A nanobody against a bacterial CYTH domain

How can a few loops grip a surface where greasy side chains, charges and exposed backbone lie side by side? Covering hydrophobic groups usually pays, but each polar group buried along the way loses its water and needs a new partner. That is the problem posed by this site, formed from strands and loops of a CYTH domain-containing protein from a Crocinitomicaceae bacterium.

Target: MEQALDHLEIEHKFLLDNGFDSLKWIESCRALGPLNEKQLLVKDTYYVPGQDQTWIYRHRYDEEIQQLTVKSRGGDTEVRTEINLDLSGDNQDAKISAFLATLHIEEKHEVVKQIHVFDFPDCEVVQYNARCGDRSVSCLEFEAIAARTVHDALSILERYETALGYDSKRRTKINLFDLLVSGVNAGDQP

Starting nanobody: QVQLQESGGGLVQPGGSLRLSCAASGSISSIDEMGWYRQAPGKQREQVATIYINDRTDYADSVKGRFTISRDNAKNTVYLQMNSLKPEDTAVYYCNAFPYPLEYISDASWGQGTQVTVSS

Predicted complex (target, then binder):
Amino acid sequence: MEQALDHLEIEHKFLLDNGFDSLKWIESCRALGPLNEKQLLVKDTYYVPGQDQTWIYRHRYDEEIQQLTVKSRGGDTEVRTEINLDLSGDNQDAKISAFLATLHIEEKHEVVKQIHVFDFPDCEVVQYNARCGDRSVSCLEFEAIAARTVHDALSILERYETALGYDSKRRTKINLFDLLVSGVNAGDQP
Amino acid sequence: QVQLQESGGGLVQPGGSLRLSCAASGSISSIDEMGWYRQAPGKQREQVATIYINDRTDYADSVKGRFTISRDNAKNTVYLQMNSLKPEDTAVYYCNAFPYPLEYISDASWGQGTQVTVSS
Repeated sequence: MEQALDHLEIEHKFLLDNGFDSLKWIESCRALGPLNEKQLLVKDTYYVPGQDQTWIYRHRYDEEIQQLTVKSRGGDTEVRTEINLDLSGDNQDAKISAFLATLHIEEKHEVVKQIHVFDFPDCEVVQYNARCGDRSVSCLEFEAIAARTVHDALSILERYETALGYDSKRRTKINLFDLLVSGVNAGDQP
Repeated sequence: QVQLQESGGGLVQPGGSLRLSCAASGSISSIDEMGWYRQAPGKQREQVATIYINDRTDYADSVKGRFTISRDNAKNTVYLQMNSLKPEDTAVYYCNAFPYPLEYISDASWGQGTQVTVSS
């Protein structure tokens, strides 16, 4: 169903360790001829519903955008619902916090990401370092864009993963919030 | 293991200046982010200044325009130049560092702290 893809995030994630060569990675991405390349500092506030593990909410405010986002949490981590509400004006963190508090959504966590983005016509390829409090993780993500079906999206991801040497690498099925906040041990990763 | 050593704290009069240093040593392949935090008696630890791998910086509102964070990558050292000091800046100042991952998930390293006291 075409409208289902309008609200889906379809991505593969890979954890990085001390064997990752960032300079070689950057050279490889550039060699594929991206449409755009940028480095961003992203600050997100995640709002966590109490006992409900279905949804997570994110407020992003930076120099370019302000968004309130809902993402699915408890299901498939590689095909997630993601709905973005674009907001204008100055930072609305106090209003968003107060609004969500009326829904009893008061637990919040700040995540800082340093992201290196390579935009391709049908895929966004990113490397980032993210931290929450004292905990940090480094990842690669391949996100399919402009796909018409989930099958098409997966074919897109495979093409870029193969081109960048990640087609045989083990993916993580653990979303970023759970890696940073929920205490998931990387050594316990299936 | 990354070890952090802060220095440069002390007693200073209001309006004065101090420069804090934080030297990183040990098994360092790279450092992603370094920062300064402070904790005053009876208060929670708060961010003061952060410097990122591409030299972007971030400051708490209370110190913008007075404090400057800088980095010497050859020495793996971060500095905090503190000008126009106020009694409200009195705290233990801690340095932290997030190394580029040694494992899939890493924790920040923290120094032991250095006391800054601003009083007449």

Numbering runs sequentially along each chain rather than by an antibody scheme. Every edit is to the binder, and each variant is compared with the reference, the best design so far. All structures and binding effects here are computed and would need experimental confirmation.

Is p.Tyr52Ile + p.Arg56Asn + p.Ser106Thr beneficial, detrimental or neutral? Prediction: strongly detrimental. In the reference's CDR2, Tyr52 lies against target Leu41, Val112 and Gln114, and Arg56 hydrogen-bonds to the backbone of target Gln39. In CDR3, Ser106 bonds to target Ser136. The variant has no reliable placement, so no single edit can be blamed.

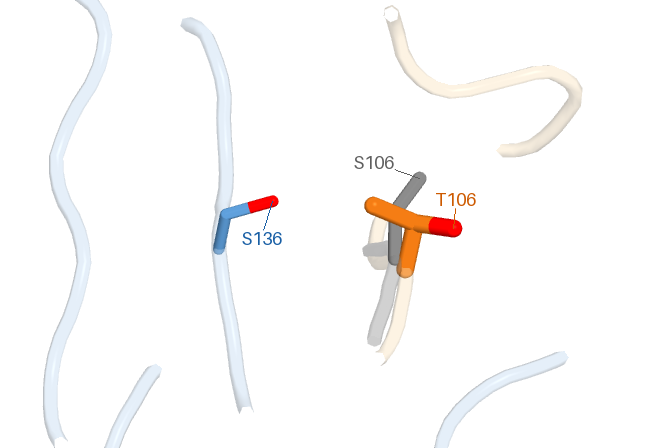
p.Ser106Thr beside target Ser136, with the old side chain gray, the new one orange and target residues blue. These views use one predicted model apiece and draw its polar contacts as dashes; some don't hold up in repeat predictions, and the text doesn't count them.

Does p.Asp58Gln strengthen binding? Prediction: no, binding gets much weaker. Asp58 in CDR2 forms a salt bridge with target Lys43. Glutamine is longer and uncharged, and the complex can no longer be modelled with confidence, suggesting that this charge pair anchors it.

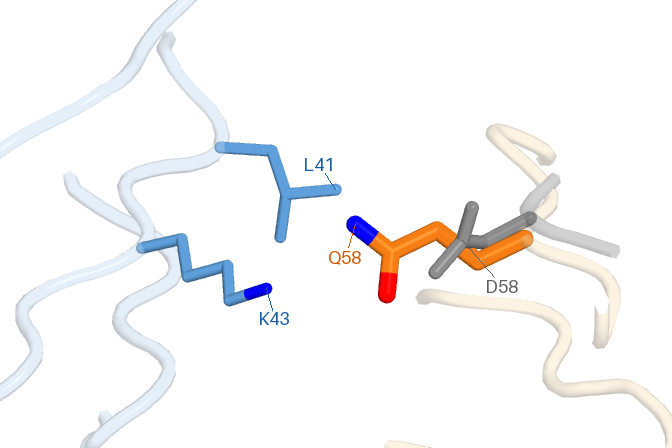
p.Asp58Gln with target Leu41 and Lys43.

How does the p.Asn54Met + p.Ile105Val variant bind compared with the reference? Prediction: about equally. Methionine turns a glancing CDR2 contact with target Gln39 into packing. In CDR3, valine keeps target Arg135 and trades Ala186 for Val137. Binder Asp32 loses a hydrogen bond to target Gln114, so gains and losses may cancel.

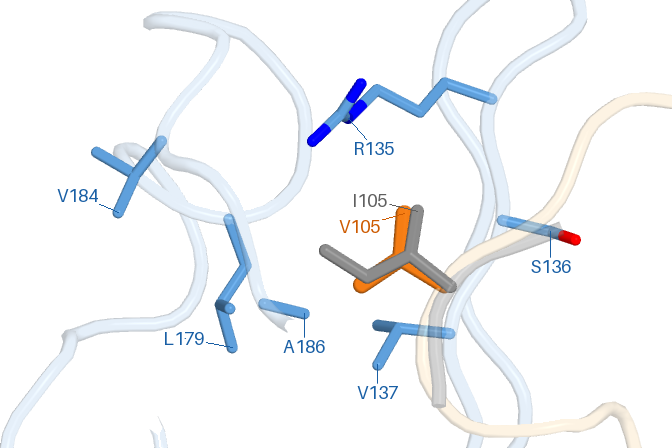
p.Ile105Val with target Arg135, Val137 and Ala186.

How would p.Leu102Thr + p.Ala108Asn change the interaction? Prediction: it would weaken it greatly. In CDR3, Leu102 only grazes target Asn18, whereas Ala108 sits against target Asp134, backbone bonded to backbone. Asparagine might crowd that pairing, but no dependable pose emerges to test the idea.

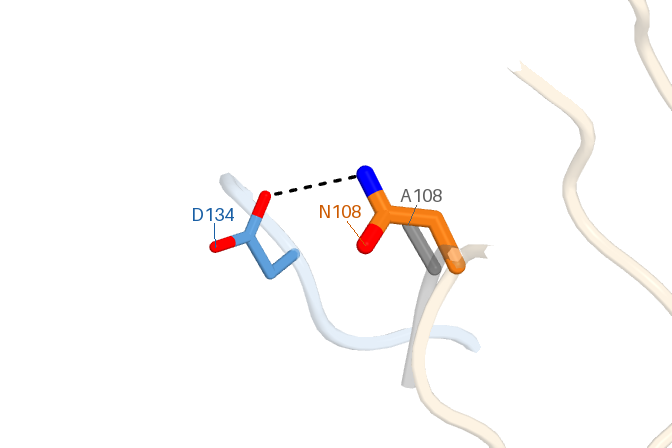
p.Ala108Asn with target Asp134.

What happens when the binder carries p.Ile53Phe + p.Glu103Pro + p.Ile105Leu? Prediction: binding probably stays level. Phe53 keeps a backbone bond to target Gln114 and adds packing there and at Gln39 and Leu40. Leu105 newly reaches target Val137, Leu179 and Asn185, while position 103 stays peripheral. Contacts lost by binder Asp32 and Tyr100 may offset this. The starting design remains the reference.

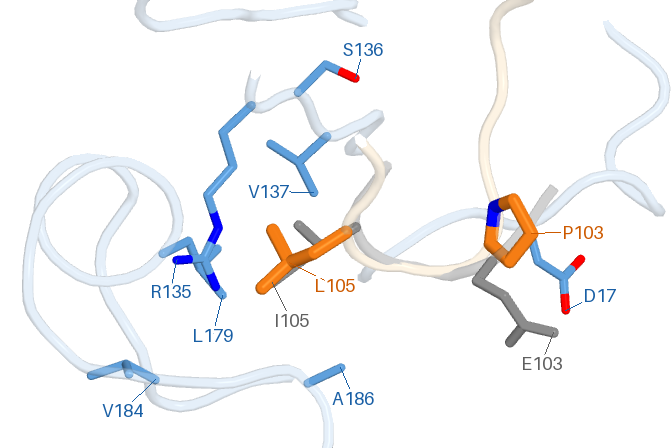
p.Ile105Leu and p.Glu103Pro with target Asp17, Arg135, Val137 and Leu179.

How does affinity change with p.Asp32Asn + p.Tyr52Phe + p.Arg56Ile? Prediction: it rises sharply, and this variant becomes the reference. In CDR1, Asn32 still rests on target Asn129 but drops aspartate's hydrogen bonds there and to Gln114. Phe52 keeps target Leu41 and Gln114, and Ile56 gives up arginine's bond to target Gln39, which binder Asn54 now engages. Shedding two charges and a hydroxyl may make the surface cheaper to bury, though the edits' contributions cannot be separated.

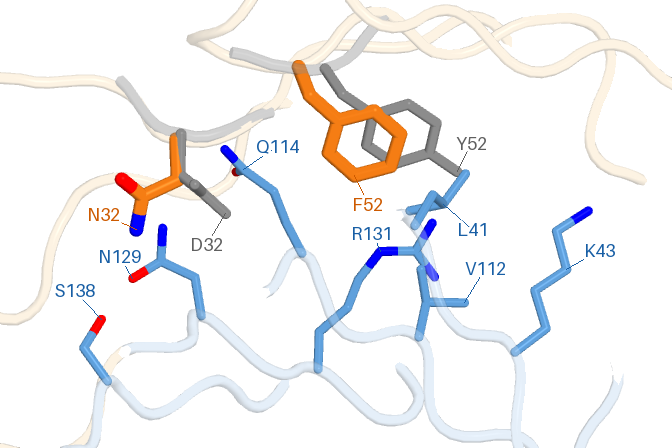
p.Tyr52Phe and p.Asp32Asn with target Leu41, Val112, Gln114 and Asn129.

Which label fits p.Asn54Ser: beneficial, detrimental or neutral? Prediction: beneficial, so the edit is kept. Asn54 hydrogen-bonds to target Gln39, whereas serine bonds to target Gln114 through both backbone and side chain. Binder Ile56 also settles against target Leu40. The shorter polar residue plausibly lets CDR2 sit closer.

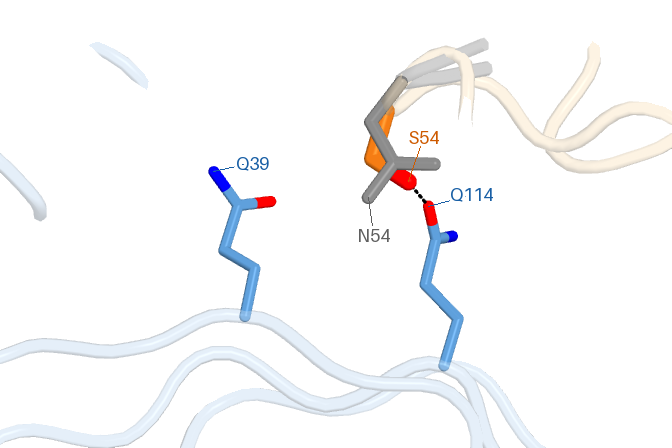
p.Asn54Ser with target Gln39 and Gln114.

Does p.Tyr100Phe + p.Asp107Glu strengthen binding? Prediction: yes, and both CDR3 edits are carried forward. Tyr100 bonds to the backbone of target Asp17 and lies against Asp17, Asn18, Phe20 and Ser138. Phenylalanine forfeits the bond, retains the packing and adds target Leu16. Position 107 scarcely meets the target either way, so the ring is the likelier cause, though it is not tested alone.

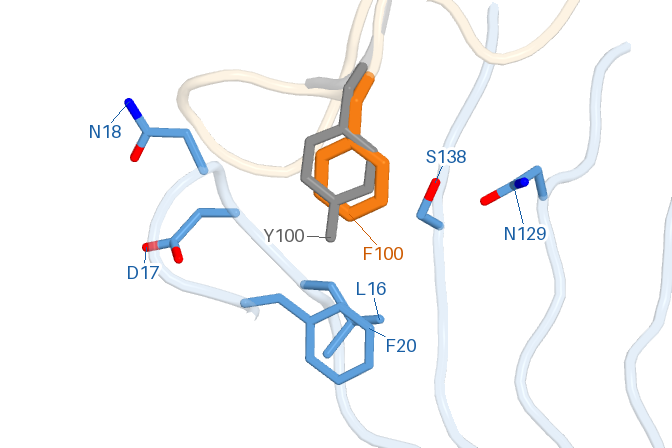
p.Tyr100Phe with target Leu16, Asp17, Asn18, Phe20 and Ser138.

How tightly does the p.Ile53Phe + p.Pro101Tyr variant bind? Prediction: far more weakly than the reference. Position 53, already marginal, makes no lasting contact. Tyr101 preserves proline's backbone bond to target Asn18 but leaves Val137 and Ser138 for Leu16. Since Phe53 was tolerated in an earlier combination, suspicion falls on losing proline's compact, rigid ring.

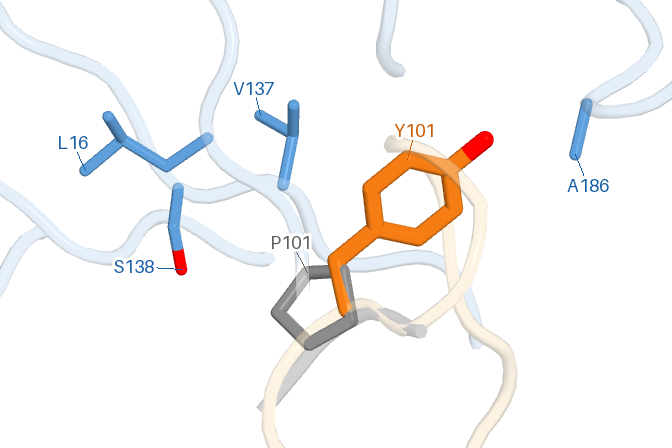
p.Pro101Tyr with target Leu16, Val137 and Ser138.

How would p.Thr50Leu change the interaction? Prediction: it likely wouldn't. Either CDR2 side chain merely brushes target Arg131. Binder Tyr37 gains a hydrogen bond to that arginine while Ser54 loses its bonds to target Gln114, perhaps an even exchange.

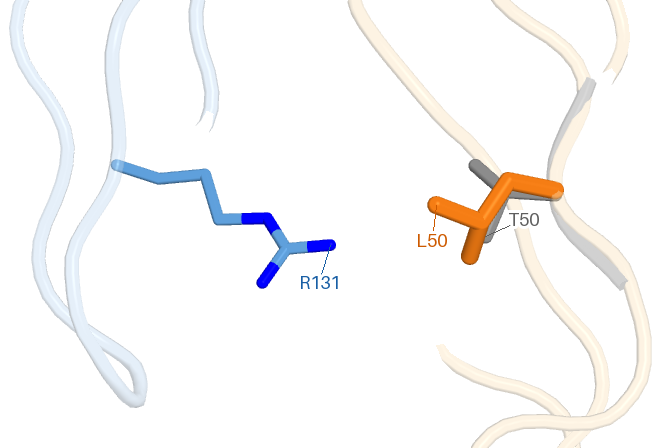
p.Thr50Leu with target Arg131.

What happens to binding with p.Phe52Val + p.Phe100Thr + p.Ile105Gln? Prediction: it probably deteriorates. Val52 loses target Leu41 and Val112, and Thr100 retains only target Asn18. Gln105 finds hydrogen bonds to the target backbone at Leu179, Val184 and Ala186, but these apparently cannot repay the loss of two aromatic rings.

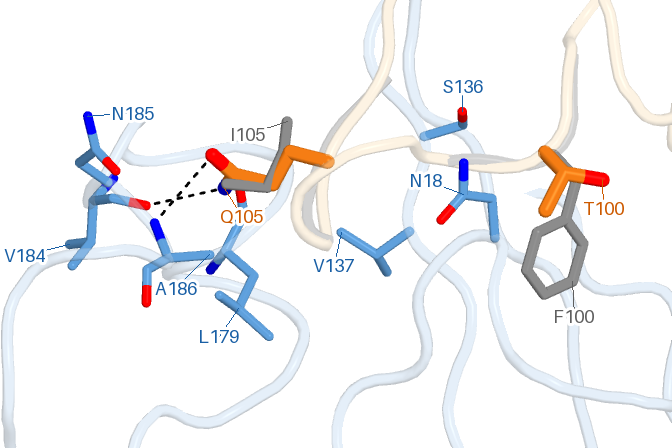
p.Ile105Gln and p.Phe100Thr with target Asn18, Leu179, Val184 and Ala186.

What change in affinity follows p.Thr50Ser + p.Pro101Asn + p.Ile105Trp? Prediction: it falls. Position 50 stays marginal, Asn101 swaps the backbone bond to target Asn18 for bonds to Ser136 and Ser138, and Trp105 leaves target Ala186 for Gln189 and Pro190. A looser or displaced CDR3 could be responsible, but the cause is not isolated.

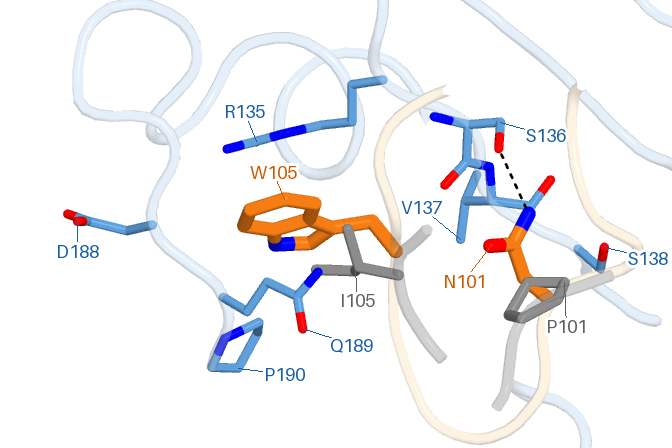
p.Ile105Trp and p.Pro101Asn with target Ser136, Ser138, Gln189 and Pro190.

Would you call p.Ile105Asp beneficial, detrimental or neutral? Prediction: strongly detrimental. Aspartate replaces isoleucine's packing against target Arg135 and Ala186 with a salt bridge to Arg135, and binder Asn32, Phe52 and Ser54 also lose contacts. Stripping water from a carboxylate in this partly greasy spot probably costs more than the bridge returns.

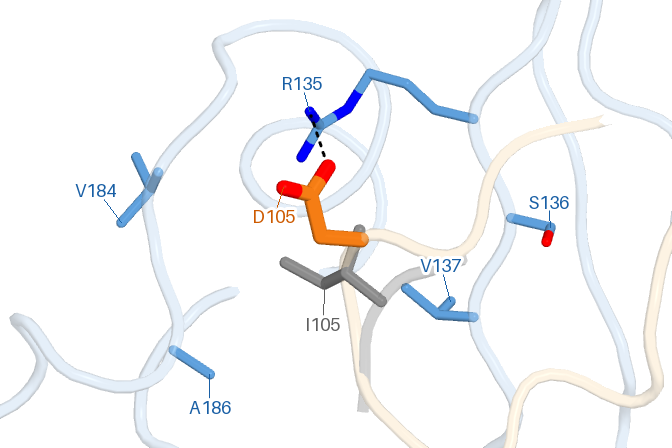
p.Ile105Asp with target Arg135, Val137 and Ala186.

Does p.Phe100Tyr + p.Tyr104Arg strengthen binding? Prediction: no, binding gets weaker. The restored Tyr100 loses target Leu16 and Phe20, consistent with a preference for phenylalanine. In the same loop, Tyr104 covers target Leu15, Leu16, Asp17 and Ala186, while arginine retains just Leu15. Either edit could contribute.

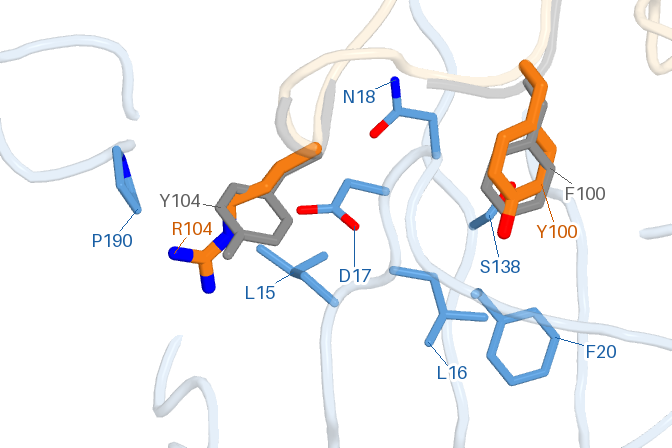
p.Tyr104Arg and p.Phe100Tyr with target Leu15, Leu16, Asp17 and Phe20.

How does the p.Thr50Val + p.Ile105Tyr variant compare with the reference? Prediction: it binds about as well. Val50 remains at the fringe of target Arg131, and Tyr105 keeps target Arg135 but not Ala186. Binder Tyr104 slips off target Leu15 and Leu16 and meets Gly187, while binder Gln47 bonds to target Arg131, possibly compensating.

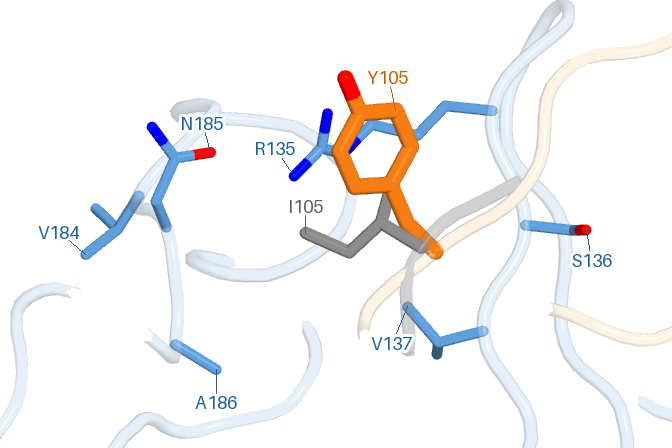
p.Ile105Tyr with target Arg135 and Ala186.

How would p.Ile53Asp affect the interaction? Prediction: it would likely leave it unchanged. Both side chains only skim target Gln114 and Asn129. Unlike at position 105, the new carboxylate can presumably stay in water.

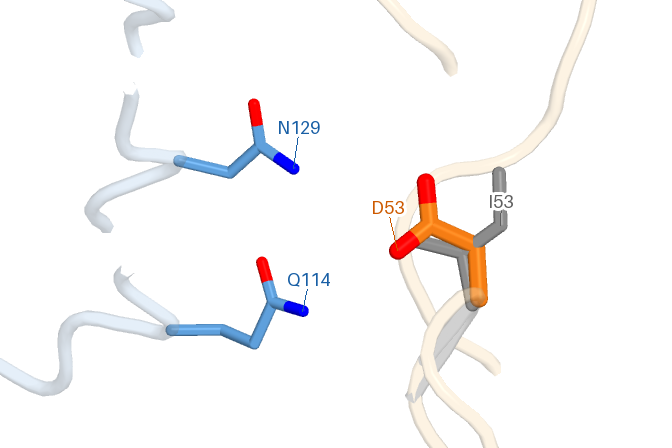
p.Ile53Asp with target Gln114 and Asn129.

What happens to binding with p.Phe52Trp + p.Leu102Asn + p.Tyr104Thr? Prediction: it probably stays level. Trp52 keeps phenylalanine's contacts and adds target Asn129, and Asn102 turns packing against target Asn18 into a hydrogen bond. These gains may balance Thr104, which holds only target Leu15.

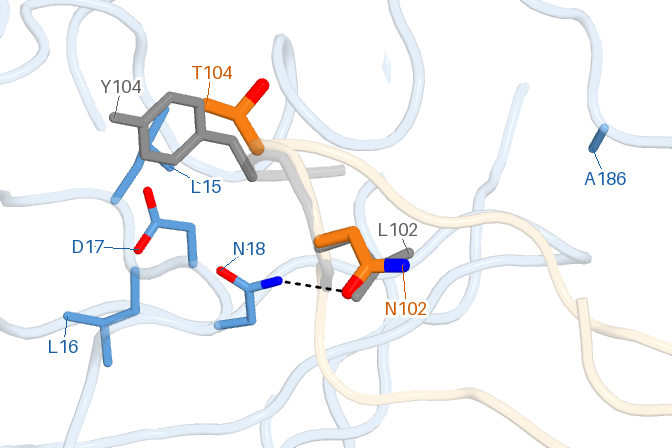
p.Tyr104Thr and p.Leu102Asn with target Leu15, Leu16, Asp17 and Asn18.

The best design overall is therefore p.Asp32Asn + p.Tyr52Phe + p.Asn54Ser + p.Arg56Ile + p.Tyr100Phe + p.Asp107Glu. Its interface is modelled with confidence, and it is predicted to bind far better than the start.

Final nanobody: QVQLQESGGGLVQPGGSLRLSCAASGSISSINEMGWYRQAPGKQREQVATIFISDITDYADSVKGRFTISRDNAKNTVYLQMNSLKPEDTAVYYCNAFPFPLEYISEASWGQGTQVTVSS

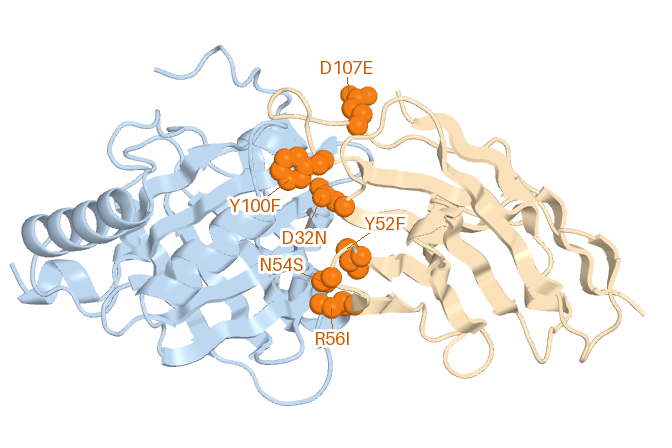
The final complex, with the target pale blue, the binder pale orange and side chains that differ from the start as orange spheres.

What, then, does this target want? The predictions favor an aromatic ring at binder position 52 over target Leu41 and Val112, and phenylalanine at 100 against target Leu16 and Phe20. They favor aspartate at 58 facing target Lys43, serine at 54 beside target Gln114, and, as part of a combination, uncharged residues at 32 and 56. The best design also retains Glu33 paired with target Arg131, Phe98 and Trp110 against target Asp134, and backbone bonds from Pro101, Ser106 and Ala108 to target Asn18, Ser136 and Asp134, respectively.

Position 105 appears to suit a largely hydrophobic side chain, while 50 and 53 seem permissive. The clearest things to avoid are glutamine at 58 and aspartate at 105. Less certainly, the predictions argue against shrinking the rings at 52 and 100, replacing Pro101, or putting arginine at 104.